The target was an Asp23/Gls24 family envelope stress response protein from Streptomycetaceae, with the sequence: MNPMTGSPQERGTELAVARAVAAVPGVAYLSPRLTDRLRSRTAPGVTVRLHTAPDRWEVAIALAVRTGHQAARTAQQVREAVTEAVHSTYPQTLTTPVRVTVTVTAIV

The starting antibody Fv, numbered sequentially along each chain, was: VH: QVQLQESGAGLVKPSETLSLTCGVAGGSMLGIFWSWIRQPPGKGLEWIGEILVTGFKIYNPSLKSRVTISVDTSKSQFSLKLSSVTAADTAVYYCAREEVESSGKFYFAYWGQGTLVTVSS VL: DIQMTQSPSILSASVGDRVTITCRASQSIYNGLAWYQQKPGKAPTLVIYDASNLYSGVPSRFSGTESGTEFTLTISSLQPDDFATYYCQQALKLPWTFGQGTKLEIK

The two are predicted to dock like this:
């Protein structure tokens, strides 16, 4: 089974998003989901979809927050970093809304 | 199956620009971070930076002001330019493909053979 | 930047020996550590990822463990092919950083 899902554009954006999330100080790690176990060469804990009609990016992040950091503040910093990463990866979509969902799975 | 090969001038004068190209064979460049890593003779490894074919790139902050990485998908190549070189930039330069594992951590399983660049007057 | 410190810098050993190489991270990197082997004139090759997982094709005499910020590569019975320089890499946060290396030499 070849578990690669999503377009090359979505997959490339998933990798860029994973990099940006990892850079946020309060993020300990991305949290793999069950469906990620069926994937190859994917960024576990990151799902990116680019929709049409209307055009929008949907980004779902699952992550663990480091002890000593506030989950809500970390999640907000993640939303900002993700939006920047999406638009930096595909500048032609600068006017396309980015909807980010952050799930905090643990504090470690 | 993926093969990487560095090419470029092996001798560069101080204050000039080091320029290398990595050819990629045996796989698509899409959706993959392509990296440059260097190793001074007898010393450890230093990650220089990485690029996606979209043009999205990240550089090591220690080199950021001097580094440009670019990609040419029509030739299946990506390139490194390092400006204002000194003797400290003498190193073996590797191109590499970055892998991501299920834990969200990133490793280098595929490397080019490496090319020595000497900075000397 | 996360600094990776390896020890020892040079390790002399004989075929058949059990050897250990240590890498310490300057902060928690969880299991985000890789080990590479490099022979003279060659590119590094991946040995261990996620601190303890053997990369495909790597002999089972290689193993990795972690305790806090300290990571250990073990070769249980040293073979002639294992004389090389070993590097650790933290794989948690950019910039990717490597230990300075441990040269494993024939005694």

All structures and effects on binding described here came from computational prediction, and none was measured in the laboratory.

When introduced into the starting design, heavy-chain G31N was predicted to improve binding. The CDR-H1 glycine had only grazed target R11, G12 and L15, whereas asparagine rested against R11 and hydrogen-bonded to the backbone of G12. A short polar side chain seemed to suit this stretch of helix, although contacts elsewhere also changed. The mutation was carried forward.

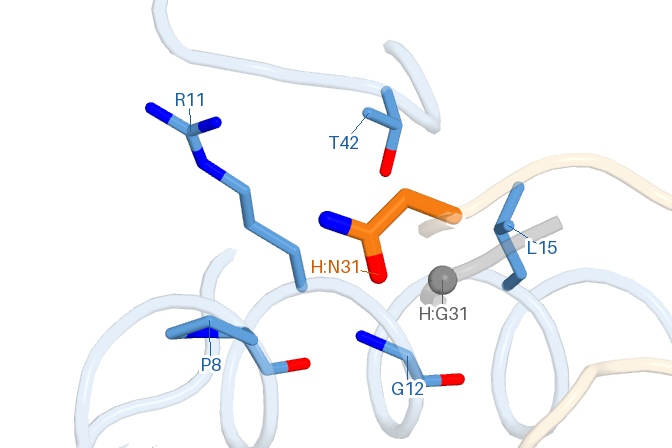
Heavy-chain G31N beside target P8, R11, G12, L15 and T42, with the old residue in gray, the new side chain in orange and target residues in blue. Throughout, dashed lines are the polar contacts of just the one model drawn; a bond that most other predictions lack is treated as absent in the text.

In the second round, heavy-chain E98Y was expected to weaken the complex greatly. This CDR-H3 glutamate had formed a salt bridge with target R19, and with tyrosine no reliable binding pose emerged. A bulky, neutral ring was probably a poor substitute for the carboxylate in these surroundings, and the mutation was dropped.

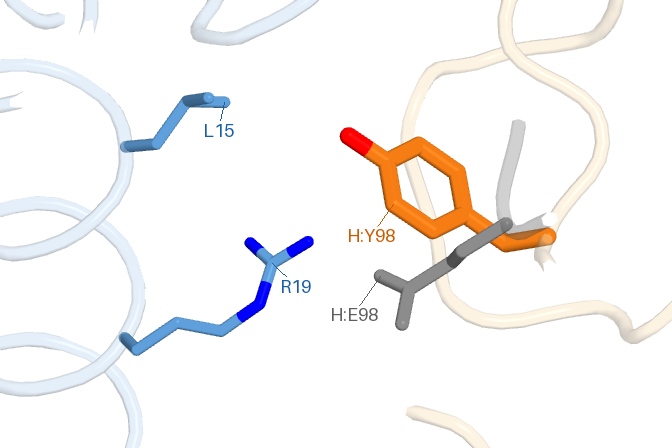
Heavy-chain E98Y with target L15 and R19.

Predicted affinity after heavy-chain S103L stood far below that of the best design so far. The serine, also in CDR-H3, had lightly touched target L30 and P32, and the leucine variant could not be placed with confidence. Such faint contacts did not explain the loss, though the loop may have needed a small or polar residue here.

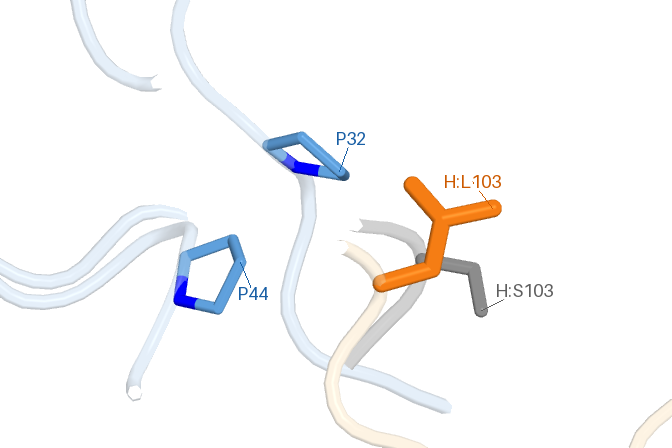
Heavy-chain S103L with target P32 and P44.

The fourth round examined heavy-chain E101Y, and the prediction was greatly enhanced binding. Both glutamate and tyrosine merely brushed target P44 from CDR-H3, so direct contact did not account for the gain. Elsewhere, heavy-chain F56 came to lie against target R19 and heavy-chain F106 against target L15, while light-chain Y30 left target R66. The benefit may therefore have been indirect. E101Y joined G31N in the best design so far.

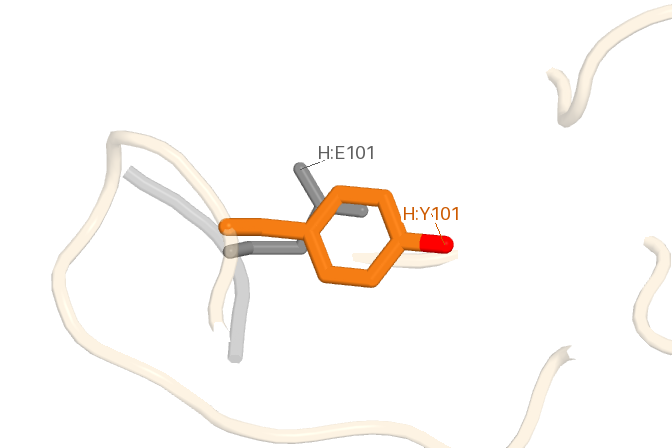
Heavy-chain E101Y, with no target residue near enough to be drawn.

Introduced together, heavy-chain F33L, V53G and E98L were predicted to impair binding severely. F33 in CDR-H1 had packed against target L15 and R19, E98 had paired with that arginine, and V53 in CDR-H2 had made no stable target contact. The variant yielded no dependable pose, and the loss could not be assigned to any one mutation.

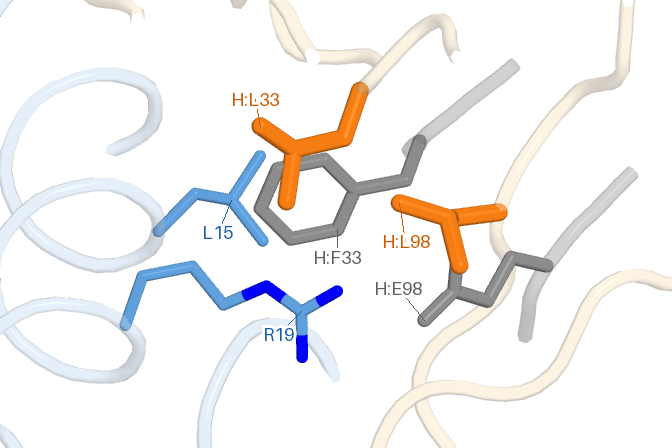
Heavy-chain F33L and E98L with target L15 and R19.

Heavy-chain E98L alone was expected to leave the complex much weaker. Leucine could not maintain the salt bridge to target R19, and again the binding pose was uncertain. Together with the tyrosine result, this suggested that the arginine needed the acidic partner, at least while the other side chains around it stayed as they were.

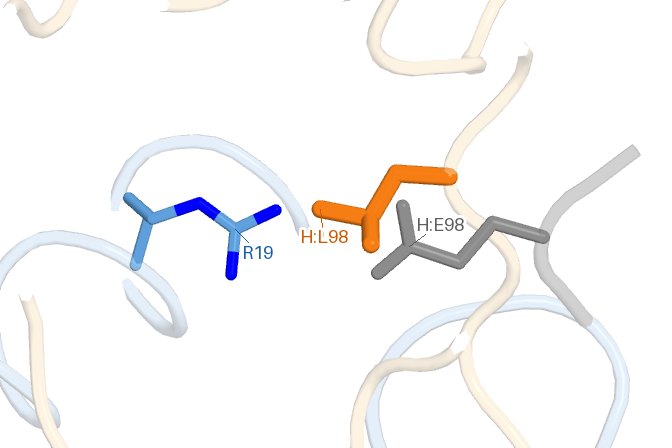
Heavy-chain E98L with target R19.

After light-chain W96S, computed affinity stood below that of the best design so far. The CDR-L3 tryptophan had lain against target R19, while serine made no lasting contact with the target. Heavy-chain F56 also left R19, gaining target A85 and T89. Aromatic rings pack well against arginine, and losing that cover plausibly caused the decline.

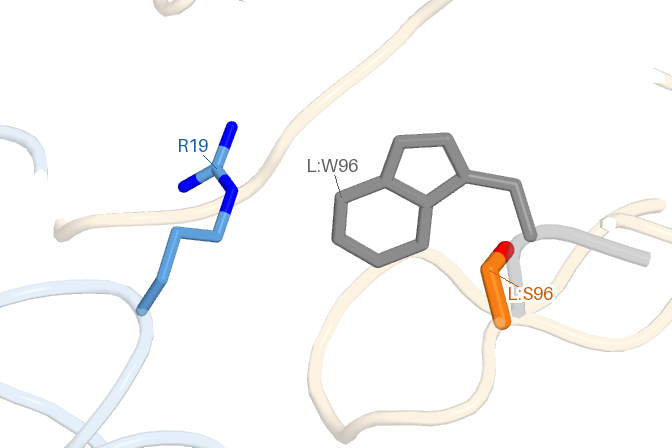
Light-chain W96S with target R19.

The eighth round tested heavy-chain V100I, for which the prediction was sharply reduced binding. Valine in CDR-H3 had packed against target P44, and isoleucine extended that contact to T42 and A43 of the same target loop. The contacts did not explain the decline, but showed that touching more of the target need not help. Valine was retained.

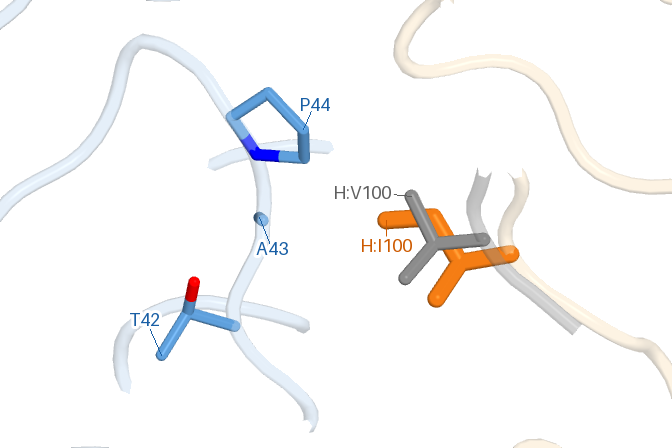
Heavy-chain V100I with target T42, A43 and P44.

When placed in the best design so far, light-chain W96A was predicted to impair binding. Like serine, alanine gave up the tryptophan's contact with target R19, and heavy-chain F106 again parted from target L15. New light-chain hydrogen bonds, from S28 to target R66 and from K93 to the backbone of target V24, did not compensate. Since polar and nonpolar replacements both fared worse, the missing ring was the likely cause in this background.

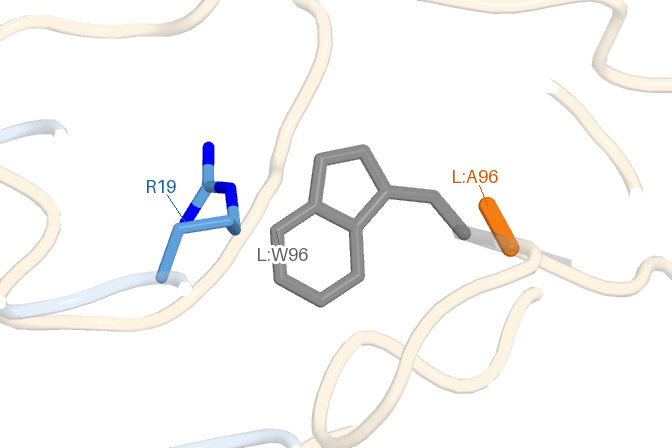
Light-chain W96A with target R19.

Light-chain L92V was expected to weaken the complex considerably. Leucine in CDR-L3 had skimmed target A28 and Y29, and valine made equally faint contact with target A22, A28 and R66. Heavy-chain V100 lost target P44, while heavy-chain L52 and F56 gained packing. These changes offered no clear explanation, although a β-branched residue might have altered the loop's shape.

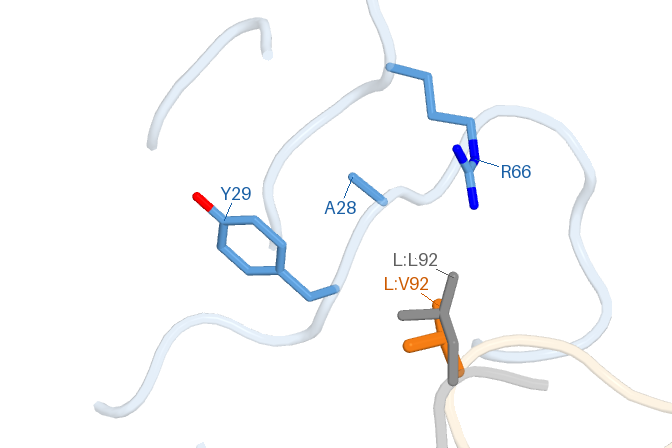
Light-chain L92V with target A28, Y29 and R66.

Modelled affinity after light-chain Y30V fell far below that of the best design so far. The CDR-L1 tyrosine had spread across target A28, Y29 and V108, whereas valine met target R66 instead. The binder shifted, heavy-chain N31 lost its hydrogen bond to target G12, and heavy-chain F56 left target A16 and R19. The broad ring may thus have helped to orient the whole Fv.

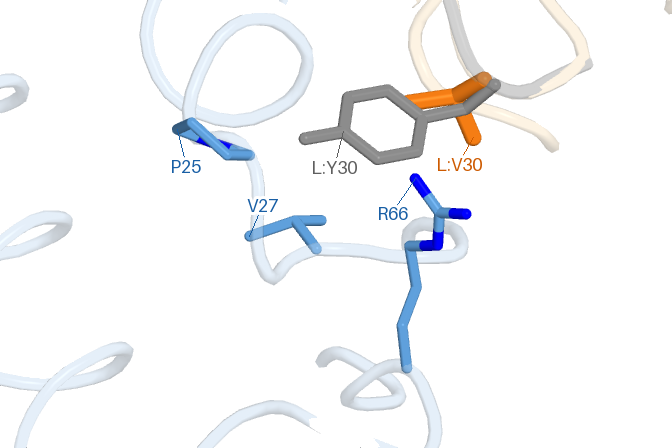
Light-chain Y30V with target P25, V27 and R66, the old binder superimposed on the new pose.

The twelfth round combined heavy-chain I32H with light-chain N31I and K93Q, and the prediction was greatly reduced binding. Heavy-chain I32 in CDR-H1 had packed against target R41, but histidine only grazed target L15. Light-chain position 31 in CDR-L1 held no consistent contact in either form. In CDR-L3, glutamine lost the hydrogen bond from K93 to the backbone of target A22. Heavy-chain N31 also disengaged from target R11 and G12. No single mutation could be blamed, and none was kept.

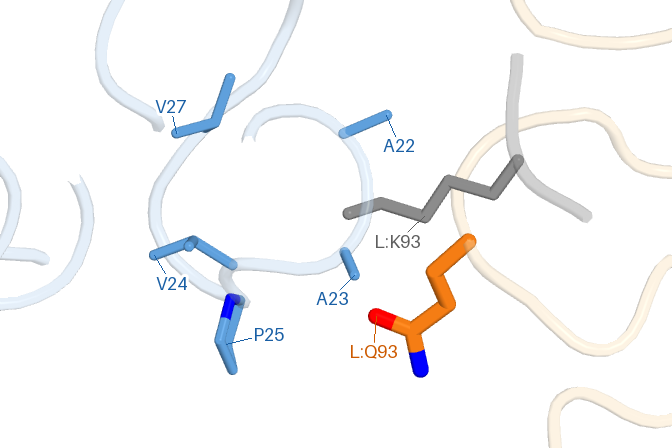
Light-chain K93Q with target A22, A23, V24, P25 and V27.

On its introduction, heavy-chain E50R was predicted to impair binding severely. The CDR-H2 glutamate had formed its own salt bridge with target R19, and the variant had no trustworthy pose. Reversing the charge probably replaced attraction with repulsion between the two arginines.

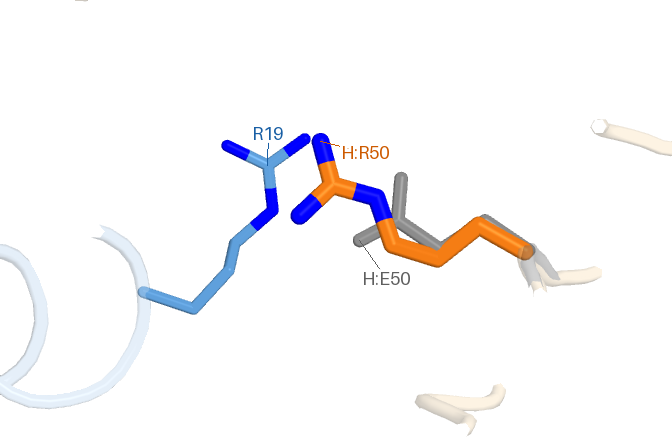
Heavy-chain E50R with target R19, the variant superimposed on the earlier design's pose.

Heavy-chain G104A with light-chain Y30R and L92Q was expected to weaken the complex greatly. In CDR-H3, glycine had brushed target P32 and P44, and alanine brushed only P44. Light-chain R30 kept the tyrosine's packing against target Y29 but not A28 or V108, while light-chain Q92, like leucine, remained marginal. The binder moved, and heavy-chain N31 lost target R11 and G12. This echoed Y30V, although the accompanying mutations prevented a firm attribution.

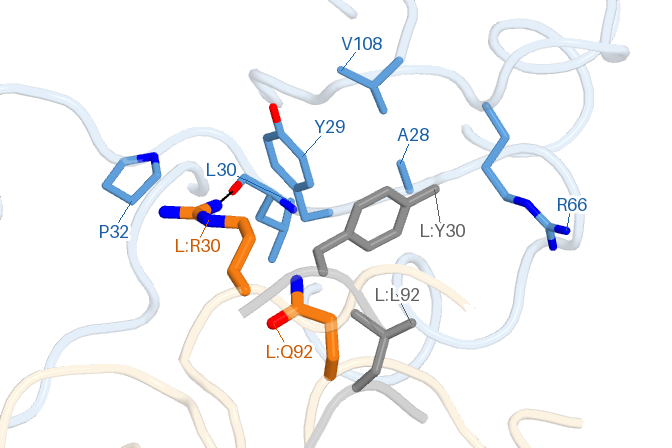
Light-chain Y30R and L92Q with target A28, Y29, L30, P32, R66 and V108.

With heavy-chain I58L, predicted affinity stood far below that of the best design so far. Both isomers packed against target R19 from CDR-H2, so the contacts left the result unexplained. The position may have been sensitive to where the side chain branched, and isoleucine stayed.

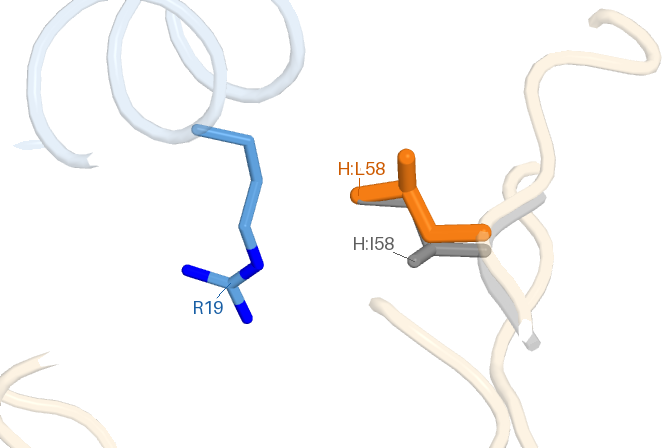
Heavy-chain I58L with target R19.

The sixteenth round brought together heavy-chain F33L and E98L and light-chain W96S, and the prediction was enhanced binding. Heavy-chain L33 kept the contact with target R19 but not L15, heavy-chain L98 only grazed R19 in place of the salt bridge, and light-chain S96 lacked the tryptophan's packing. Elsewhere in the heavy chain, N31 exchanged target R11 and G12 for a hydrogen bond to the backbone of target P8, L52 gained target A16, T54 bonded to the backbone of target T89, and I58 left R19.

E98L and W96S had each been unfavorable alone, as had F33L and E98L alongside V53G, so the effects were not additive. Changing these three neighbors of the arginine at once may have let the binder settle differently along the target's helices. All three were carried forward.

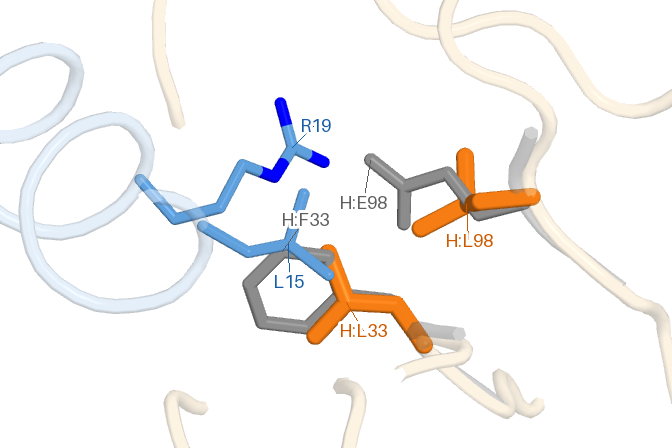
Heavy-chain F33L and E98L with target L15 and R19, the old binder superimposed on the new pose.

When introduced into this new design, heavy-chain L52H, T54N and L98K were predicted to impair binding severely. In CDR-H2, L52 had rested on target A16, and T54 had packed against target T89 and Y90 while bonding to the T89 backbone. L98 had lain just within reach of target R19. No reliable pose remained. Lysine near arginine may have been repulsive, but disturbance of the CDR-H2 contacts was also plausible.

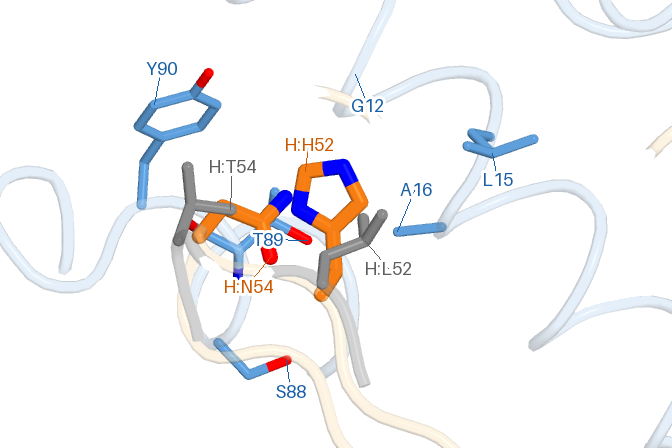
Heavy-chain T54N and L52H with target G12, L15, A16, S88, T89 and Y90, the variant superimposed on the earlier design's pose.

Heavy-chain L52V was expected to make the complex much weaker. Valine lost leucine's packing against target A16 and only skimmed G12 and L15. Nearby, heavy-chain F56 lost its backbone hydrogen bond with target S88 and its contact with T89. The shorter side chain probably could not reach the small residues on this helical face, and leucine was retained.

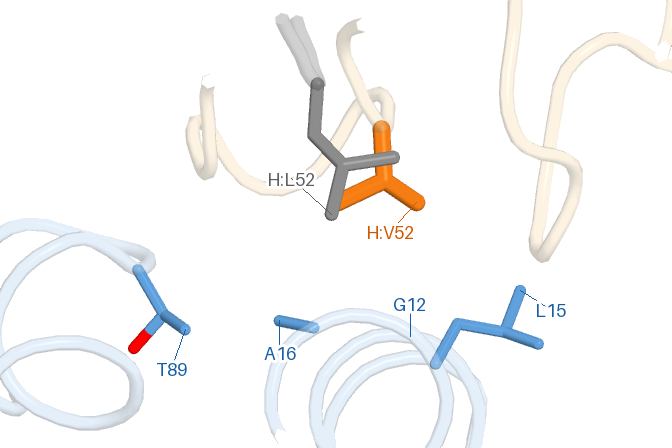
Heavy-chain L52V with target G12, L15, A16 and T89.

The best design overall came from the sixteenth round and carried heavy-chain G31N, F33L, E98L and E101Y with light-chain W96S. It was predicted to bind far better than the starting design, through a confidently modelled interface, and its sequence was: VH: QVQLQESGAGLVKPSETLSLTCGVAGGSMLNILWSWIRQPPGKGLEWIGEILVTGFKIYNPSLKSRVTISVDTSKSQFSLKLSSVTAADTAVYYCARLEVYSSGKFYFAYWGQGTLVTVSS VL: DIQMTQSPSILSASVGDRVTITCRASQSIYNGLAWYQQKPGKAPTLVIYDASNLYSGVPSRFSGTESGTEFTLTISSLQPDDFATYYCQQALKLPSTFGQGTKLEIK

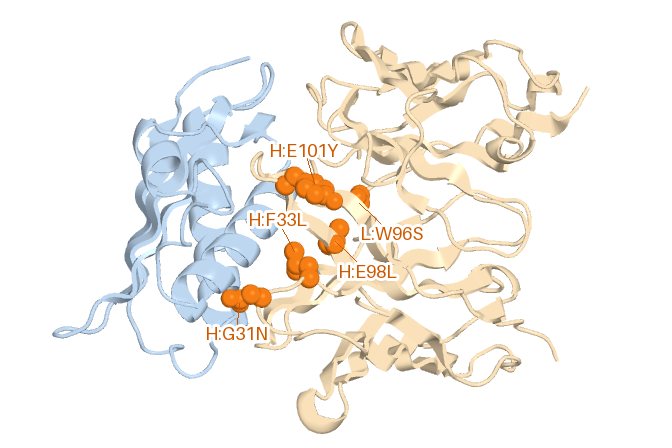
The whole final complex, with the target in pale blue, the binder in pale orange and side chains differing from the start as orange spheres.

Taken together, the predictions favored a binder organized around target R19, with an acidic partner at heavy-chain E50 and hydrophobic packing from heavy-chain L33, F56 and F106 and light-chain L94. Along the helices, they favored heavy-chain side chains able to bond to the target backbone, as with N31 and T54, and a leucine at heavy-chain 52 long enough to reach target A16. On the light-chain side, the preferred design kept aromatic Y30 against target Y29, K93 bonded to the backbone of target A22, V24 and V27, and Q27 and S28 beside target R66. Tyrosine was strongly favored over glutamate at heavy-chain 101 despite little direct contact.

The predictions disfavored a positive charge at heavy-chain 50, leucine at heavy-chain 103, and even conservative aliphatic exchanges at heavy-chain 52, 58 and 100 and light-chain 92. They also disfavored removing the heavy-chain E98 salt bridge or the light-chain W96 ring singly, and favored their replacement only together and in company with heavy-chain F33L.